A binder for this phage tail protein from an unclassified Sphingomonas has to grip a patch of strands and loops built mostly from small residues. Glycines, threonines, prolines and short aliphatic side chains offer modest surfaces to pack against, and an aspartate and a lysine place opposite charges among them.

Target sequence: MTKTIYSIGCVHVETGKSLPPTLTITADGIVESGGWTNPTLSKHIYITPPEDGVQGYDFVADEPDGMVIQVLTPVKTTYTDRQEDWVTAVAIHSATNTVTVTLAVSVTVP

Starting nanobody (VHH): QVQLQESGGGLVQAGGSLRLSCAASGSVSSIDYMGWYRQAPGKQREFVAISQGSWTPYAGSVKGRFTISRDNAKNTVYLQMNSLEPEDTAVYYCNVIKDYTHYWGQGTQVTVSA

Predicted starting complex, target first:
Amino acid sequence: MTKTIYSIGCVHVETGKSLPPTLTITADGIVESGGWTNPTLSKHIYITPPEDGVQGYDFVADEPDGMVIQVLTPVKTTYTDRQEDWVTAVAIHSATNTVTVTLAVSVTVP
Amino acid sequence: QVQLQESGGGLVQAGGSLRLSCAASGSVSSIDYMGWYRQAPGKQREFVAISQGSWTPYAGSVKGRFTISRDNAKNTVYLQMNSLEPEDTAVYYCNVIKDYTHYWGQGTQVTVSA
């Protein structure tokens, strides 16, 4: 069963200058036991672009099935997405916190 | 297959310091996390600290007293433990996470006497 992870640790975002532009998001977080698999970001979908320019994601993973060691466990994901033209920041959500990263302004080459 | 070798445990008086080391060998390319957990008698194993690049979360009970560091060239993680308290007495386990799998060391005993 895919669930939102417990908390977000660190989020880094790298923008690519390809056509179309890309985002590479590297995130670390915590789950409450061992045995979680397939950590990834679940992108929020919008009817219209948010006014604040923030693209949301949930940091999710598949919860364990059966007996697992009950220790706080780090997880990581690297997720590549296309940068929609309205996006100025990304927000990564967990069960307990949200980390928002404002994207750097790129130098435009004519 | 990752093999872990801890060292540095022992007996120390309260207020003292110890430094734990753990070297990883075997299939050590692309290790995601290296860290330390501990287990006191009659308690569940608990998180102490983890190192991943600049992200080094600590358990609240050790924050400010313990420092984790990592030498990626040697695939070795260290735990500097300062201002030790009797409540820090436990078996300390090195942990490596690779491909969603926990690898554990055999543990090293740390005993802090009053």

Residues are numbered sequentially along each chain, with no antibody numbering scheme. Every structure here was computed, and effects on binding were inferred from those modelled interfaces rather than measured. In each round, a script made substitutions in the parent sequence, meaning the best design up to that point.

## Round 1: Position 33

Y33F removed the hydroxyl from the binder's Tyr33 in CDR1. The tyrosine packed against the target's Asp28, Pro74, Val75 and Lys76, and hydrogen-bonded to Asp28 and to the backbone of Val75 and Lys76.

With this substitution, binding was expected to increase, and the variant became the parent sequence. Phe33 gave up Asp28 and the hydrogen bonds but kept the other packing. Those bonds may not have repaid the cost of stripping water from a hydroxyl.

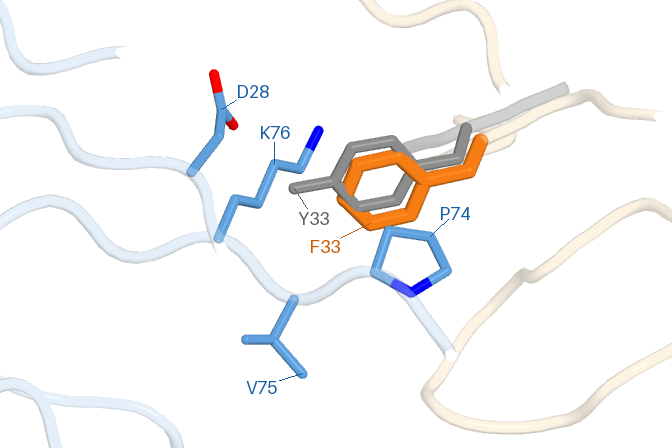
Y33F beside the target's Asp28, Pro74, Val75 and Lys76, with the old side chain gray, the new one orange and target residues blue. The close-ups each come from a single predicted structure, whose polar contacts are dashed; the text follows the consensus of the predictions, so the two can differ.

## Round 2: Positions 32 and 100

D32G replaced a CDR1 aspartate that formed a salt bridge with the target's Lys76, while Y100F altered a CDR3 tyrosine resting on the target's Thr37 and Pro39.

Predicted affinity fell far below that of the parent sequence, and no reliable complex emerged. Glycine removes the charge and loosens the backbone, which could explain this, but the two substitutions were not separated here.

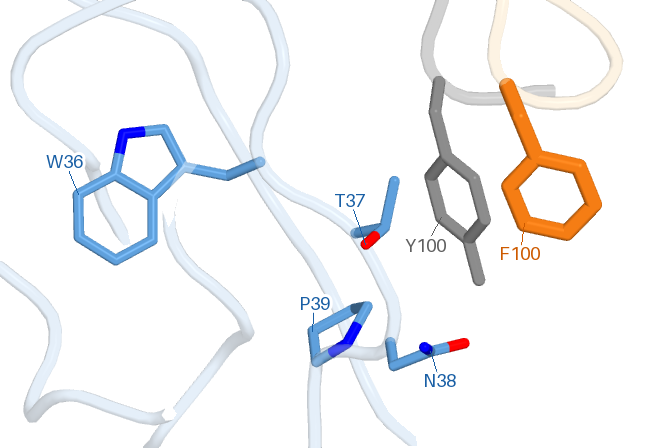
Y100F, overlaid on the parent's pose, near the target's Thr37 and Pro39.

## Round 3: Position 50

I50M exchanged the binder's Ile50, a CDR2 residue touching the target's Pro74, for methionine.

Versus the parent sequence, this variant was predicted to be a far weaker binder. It could not be placed on the target with confidence. Methionine is also hydrophobic, so its greater reach or flexibility was the likelier problem.

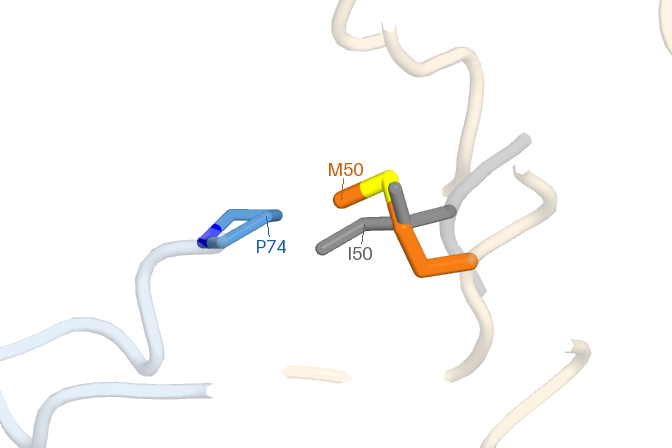
I50M next to the target's Pro74.

## Round 4: Positions 52 and 54

Q52D and S54R put opposite charges into CDR2. The binder's Gln52 only grazed the target's Asp28 and Lys76, and Ser54 had no consistent partner.

The pair's modelled effect was to improve binding, and both were carried forward. Asp52 formed a salt bridge with the target's Lys76, despite sitting near the like-charged Asp28, and Arg54 packed on the target's Thr26. The binder's Asp32 traded its salt bridge to Lys76 for a backbone hydrogen bond, while its Phe47 and Trp55 lost touch with Leu72 and Pro74, respectively. Better charge matching may have helped, though neither substitution could be credited alone.

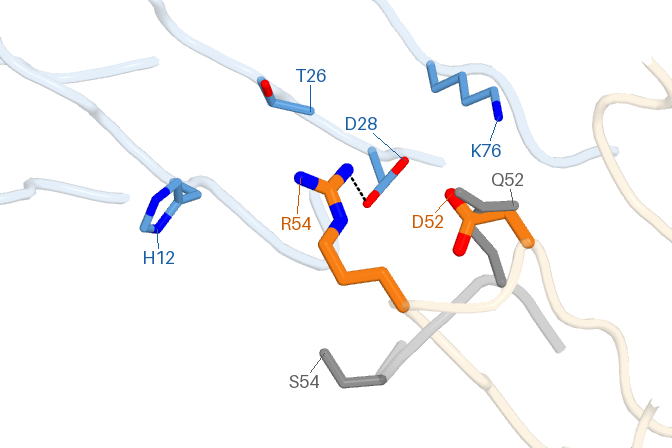
Q52D and S54R with the target's His12, Thr26, Asp28 and Lys76.

## Round 5: Positions 33 and 55

F33Y restored the hydroxyl to the ring lying on the target's Pro74, Val75 and Lys76. W55L shrank a CDR2 tryptophan that covered the target's Gly9, Cys10, Asp28, Gly29 and Ile30.

The computed effect on binding was strongly unfavorable, with no trustworthy pose. Tyrosine had been workable in the starting design, so suspicion fell mainly on leucine. Glycines leave strand backbone exposed, and a flat indole probably covers it better than a branched side chain.

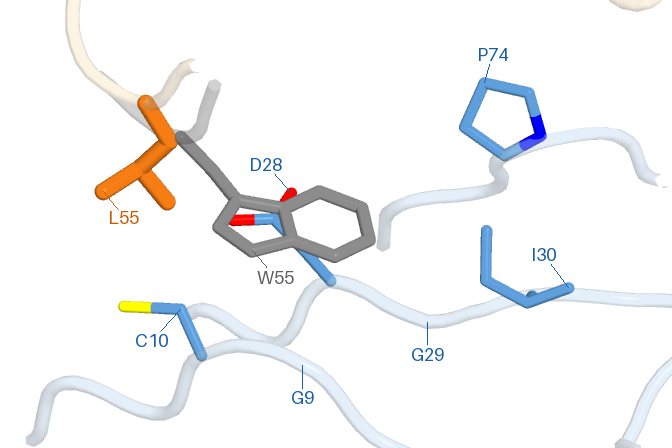
W55L, overlaid on the parent's pose, by the target's Gly9, Cys10, Gly29 and Ile30.

## Round 6: Positions 54 and 97

R54Y and I97W introduced aromatic rings in CDR2 and CDR3, where Arg54 touched the target's Thr26 and Ile97 its Pro74.

The variant was predicted to leave the nanobody much less able to bind. Tyr54 found no steady partner. Trp97 packed on the target's Thr73 and Pro74 and hydrogen-bonded to the Pro74 backbone. Despite some new packing elsewhere, the binder's Asp32 lost Lys76 and its Phe33 lost Val75, suggesting that the pair had shifted CDR1 out of place.

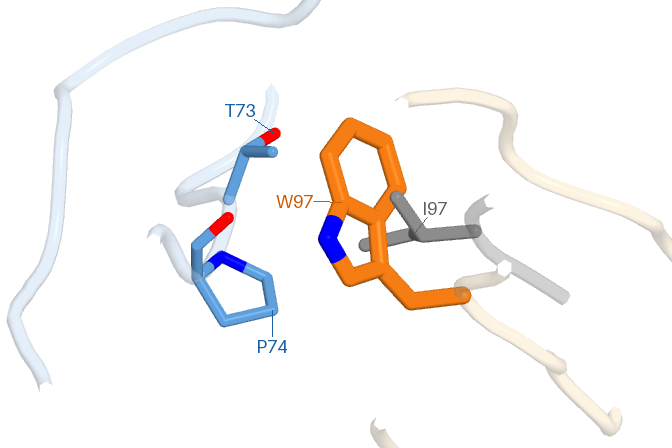
I97W against the target's Thr73 and Pro74.

## Round 7: Position 52

D52W replaced the binder's aspartate that paired with the target's Lys76 and lay close to its Asp28.

With tryptophan there, binding was expected to decrease sharply, and the complex could not be modelled confidently. Uncharged glutamine had been tolerated earlier, so bulk probably mattered beyond the loss of the salt bridge.

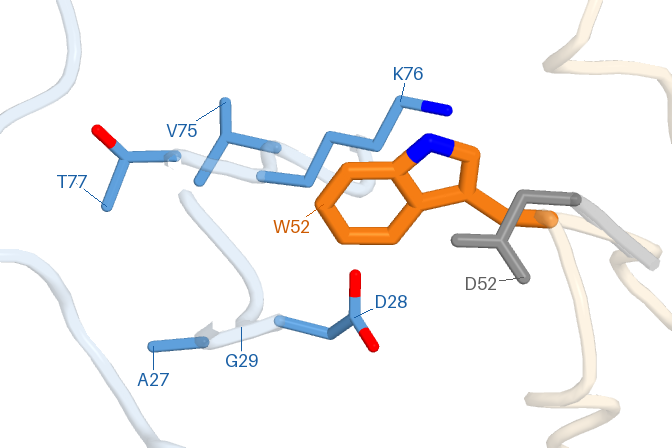
D52W, overlaid on the parent's pose, near the target's Asp28 and Lys76.

## Round 8: Positions 33 and 54

F33M replaced the binder's ring on the target's Pro74, Val75 and Lys76, and R54N shortened the side chain reaching the target's Thr26.

Modelled affinity was greatly diminished. Neither new residue held a steady contact. The binder's Asp32 came away from Lys76, while its Phe47 and Trp55 moved onto Pro74. The nanobody seemed to have settled differently, though either substitution could have been responsible.

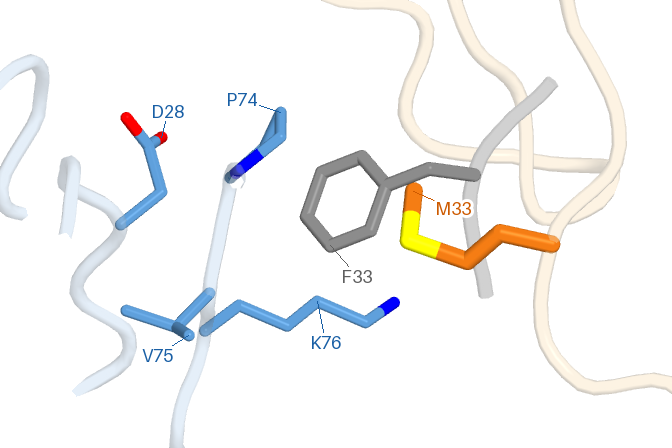
F33M with the target's Asp28, Pro74, Val75 and Lys76.

## Round 9: Positions 55 and 100

W55L was combined with Y100T, removing the binder's indole from the target's Gly9, Cys10, Asp28, Gly29 and Ile30, and its phenol from Thr37 and Pro39.

Against the parent sequence, this was probably a much weaker binder, as the prediction offered no dependable pose. Both variants containing Leu55 had now behaved this way, which pointed to a need for tryptophan without isolating it.

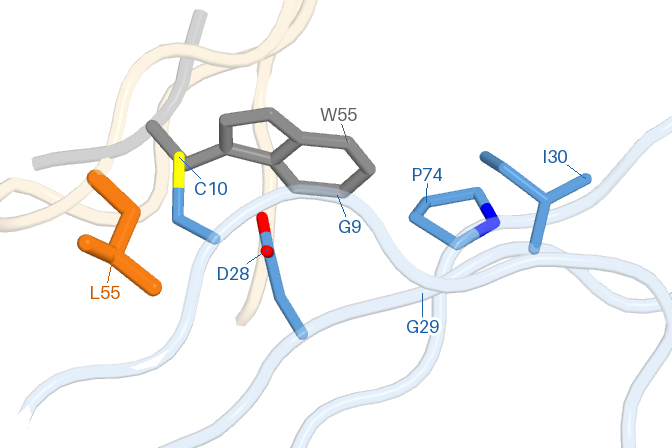
W55L beside the target's Gly9, Cys10, Asp28, Gly29 and Ile30.

## Round 10: Position 100

Y100E put a carboxylate in place of the binder's ring on the target's Thr37 and Pro39.

Its predicted effect was to reduce binding. Glu100 kept Thr37 and hydrogen-bonded to the backbone of the target's Asn38, but lost Pro39. Aromatic rings stack well on proline, and the new bond apparently did not compensate, even with the binder's Arg45 now touching the target's Ile69.

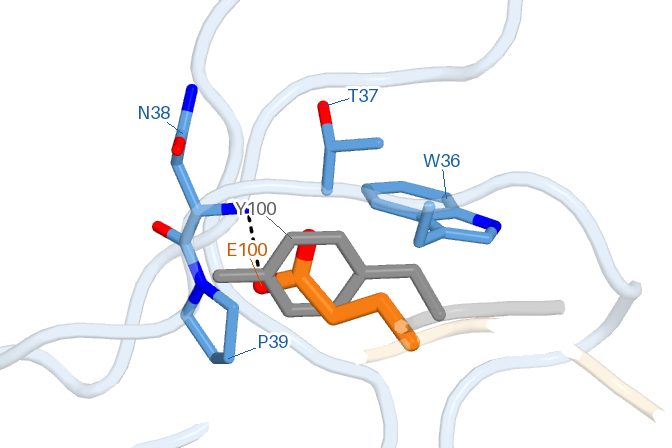
Y100E at the target's Trp36, Thr37, Asn38 and Pro39.

## Round 11: Positions 33 and 52

F33L swapped the binder's ring on the target's Pro74, Val75 and Lys76 for a branched chain. D52E lengthened the binder's acidic partner for Lys76.

The computed effect was heavily unfavorable, and the binding pose was uncertain. Both substitutions preserved general chemistry, so shape probably mattered at one position or both.

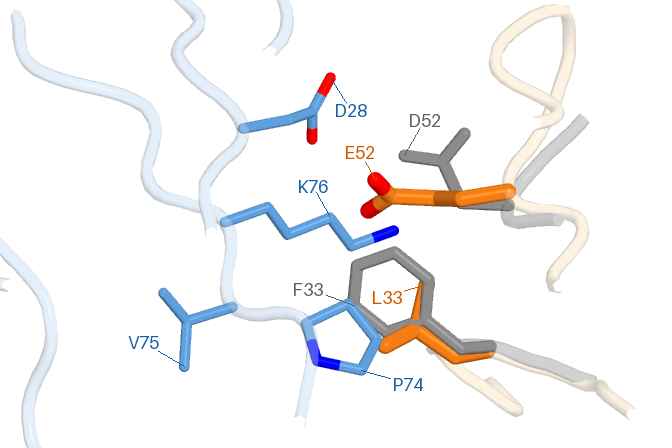
F33L and D52E, overlaid on the parent's pose, with the target's Asp28, Pro74, Val75 and Lys76.

## Round 12: Position 50

I50S placed a small polar residue where the binder's isoleucine packed on the target's Pro74.

This was predicted to leave the nanobody better able to bind, and it became the parent sequence. Ser50 only brushed Pro74, and the framework's Phe47 regained the target's Leu72. The binder's Asp32 lost its hydrogen bond to Lys76, and its Asp52 lost the salt bridge. The contacts alone did not explain the gain, though a smaller residue may have eased crowding.

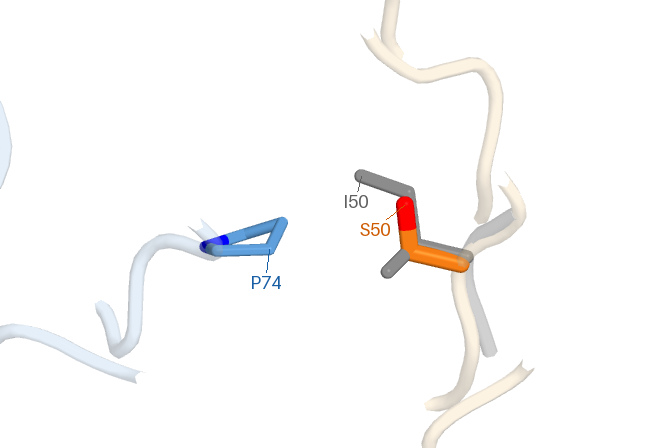
I50S next to the target's Pro74.

## Round 13: Position 102

H102V replaced a CDR3 histidine that both packed against and hydrogen-bonded to the target's Thr73.

With valine in place, binding was expected to drop steeply. Val102 made no lasting contact, presumably because it is shorter and its side chain cannot form hydrogen bonds.

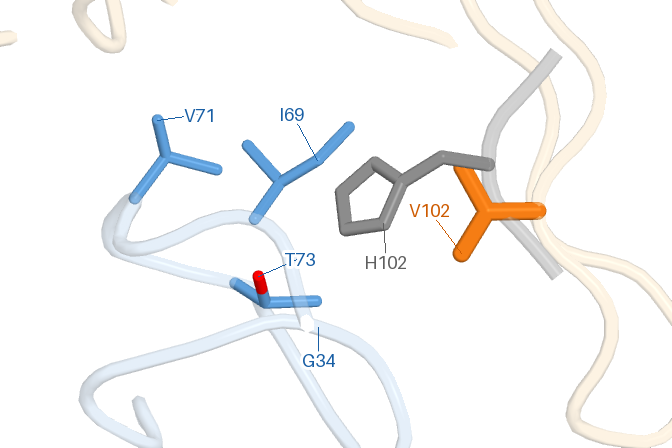
H102V near the target's Ile69, Val71 and Thr73.

## Round 14: Position 50

S50L enlarged the binder's serine, which lay just within reach of the target's Pro74.

Predicted affinity was far lower than for the parent sequence. Leu50 and the binder's Trp55 both packed on Pro74, and Asp52 recovered its salt bridge. However, the binder's Asp32 lost Lys76 and its Phe33 lost Val75, so filling this space may have pushed CDR1 away.

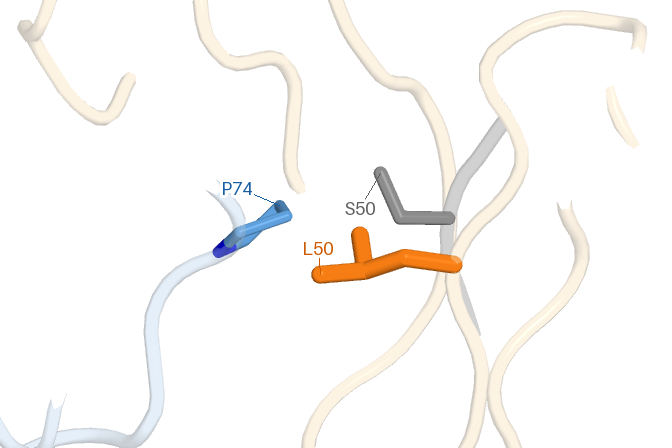
S50L against the target's Pro74.

## Round 15: Position 33

F33E put an acid where the binder's phenylalanine covered the target's Pro74, Val75 and Lys76.

The variant was modelled as a far weaker binder, with no convincing placement. Glutamate might in principle pair with Lys76, but it offers little nonpolar surface and could be repelled by the target's Asp28.

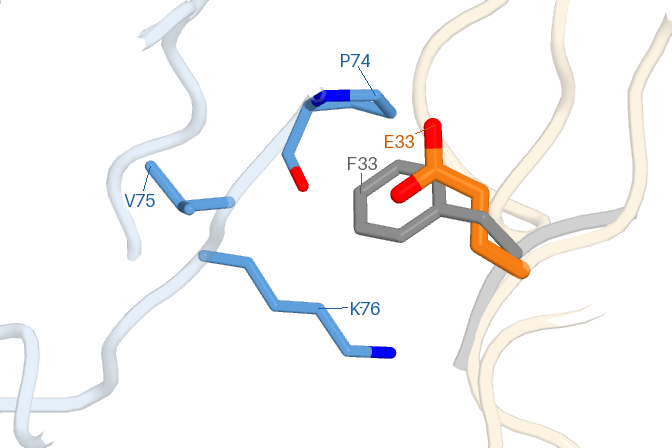
F33E, overlaid on the parent's pose, by the target's Pro74, Val75 and Lys76.

## Round 16: Position 100

Y100F, this time alone, removed the hydroxyl from the binder's ring on the target's Thr37 and Pro39.

It did essentially nothing to predicted binding, and the parent sequence kept tyrosine. Phe100 held both contacts, and the binder's Arg54 additionally touched the target's His12. The hydroxyl appeared dispensable, making D32G the likelier culprit in round 2, although the parent had since changed.

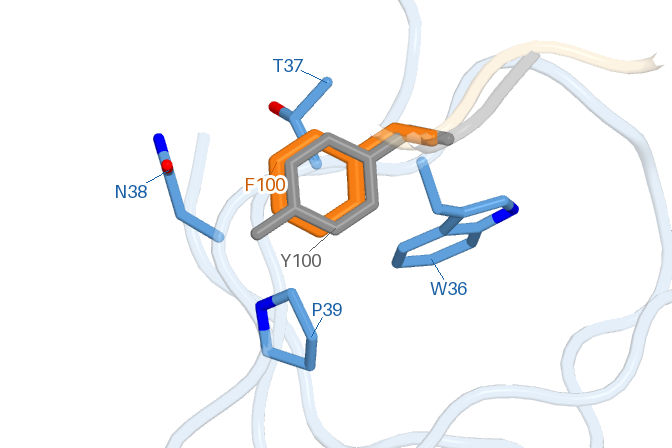
Y100F at the target's Trp36, Thr37, Asn38 and Pro39.

## Round 17: Position 50

S50D introduced a charge where the binder's serine skimmed the target's Pro74.

The computed effect on binding was strongly unfavorable. Asp50 packed on Pro74, which probably meant partly burying a carboxylate against a ring that cannot donate a hydrogen bond.

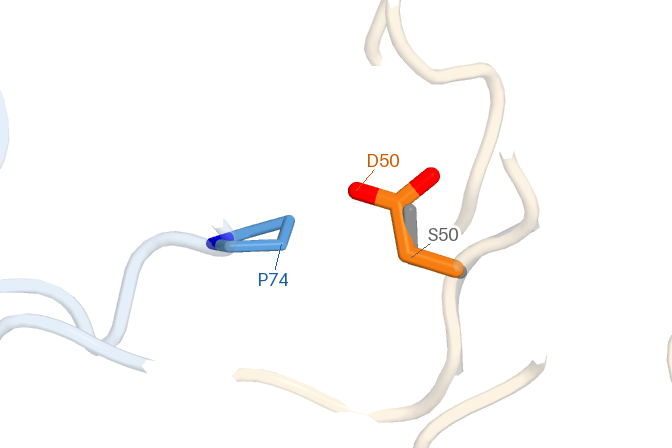
S50D beside the target's Pro74.

## Round 18: Position 50

S50Y replaced the same serine, at the edge of the target's Pro74, with a large aromatic residue.

This was expected to leave the nanobody much less able to bind. Tyr50 packed on Pro74, yet that contact again brought no benefit. Crowding was plausible, although the contacts did not show it directly.

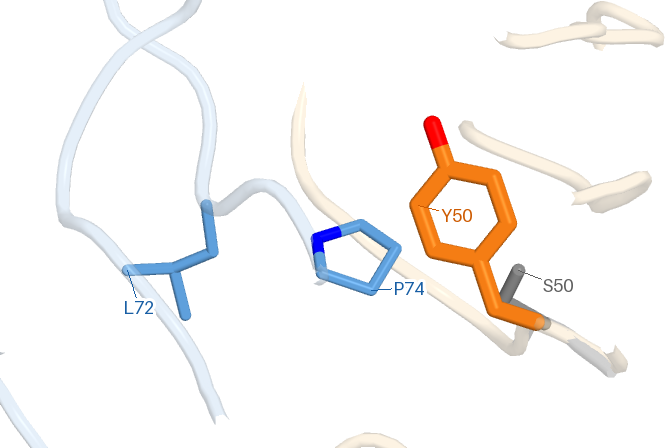
S50Y with the target's Leu72 and Pro74.

## Round 19: Position 33

F33V put a short, branched side chain in place of the binder's ring on the target's Pro74, Val75 and Lys76.

With valine there, predicted binding decreased greatly, and no pose could be trusted. Hydrophobicity alone seemed insufficient, probably because valine cannot span the same stretch of strand.

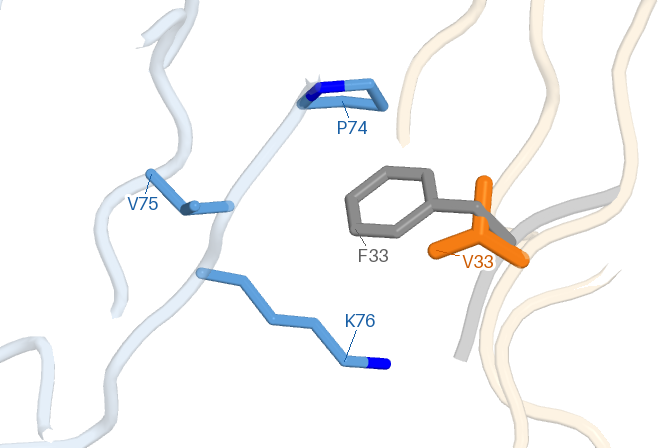
F33V, overlaid on the parent's pose, near the target's Pro74, Val75 and Lys76.

## What the predictions favor

The best design came from round 12 and carried Y33F, I50S, Q52D and S54R. It had a confidently modelled interface and was predicted to bind far better than the starting nanobody.

Final sequence: QVQLQESGGGLVQAGGSLRLSCAASGSVSSIDFMGWYRQAPGKQREFVASSDGRWTPYAGSVKGRFTISRDNAKNTVYLQMNSLEPEDTAVYYCNVIKDYTHYWGQGTQVTVSA

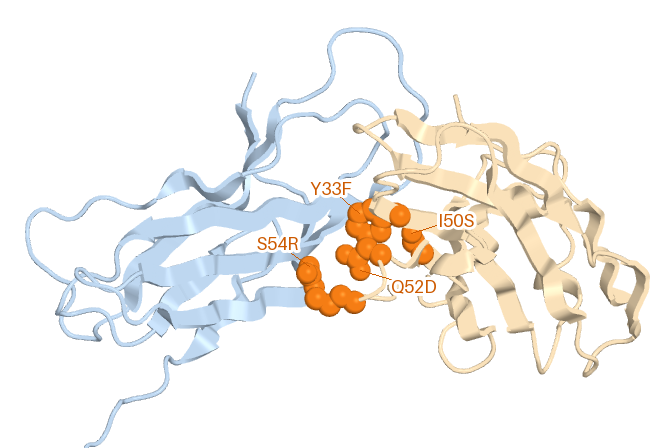
The final complex, with the target pale blue, the binder pale orange and the substituted side chains as orange spheres.

The predictions favored flat rings on this target's small residues. That meant phenylalanine at binder position 33 over Pro74, Val75 and Lys76, and tyrosine or phenylalanine at 100 over Thr37 and Pro39. It probably also meant tryptophan at 55 over the strands bearing Gly9 and Gly29.

Among the binder's polar residues, the models favored keeping His102 for the target's Thr73 and probably Asp32 for its Lys76. Asp52 and Arg54 were favored as a pair, with Arg54 forming a salt bridge to the target's Asp28 in the final model. The framework's Tyr37, Arg45, Phe47 and Trp104 covered the target's Ile69, Val71 and Leu72, but were never varied.

Binder position 50 did best with small, neutral serine. Isoleucine was workable there, whereas methionine, leucine, tyrosine and aspartate were strongly disfavored. The predictions also argued against nonaromatic residues at 33, an acid at 100, tryptophan at 52, and extra packing on Pro74 that came at the expense of CDR1's contacts.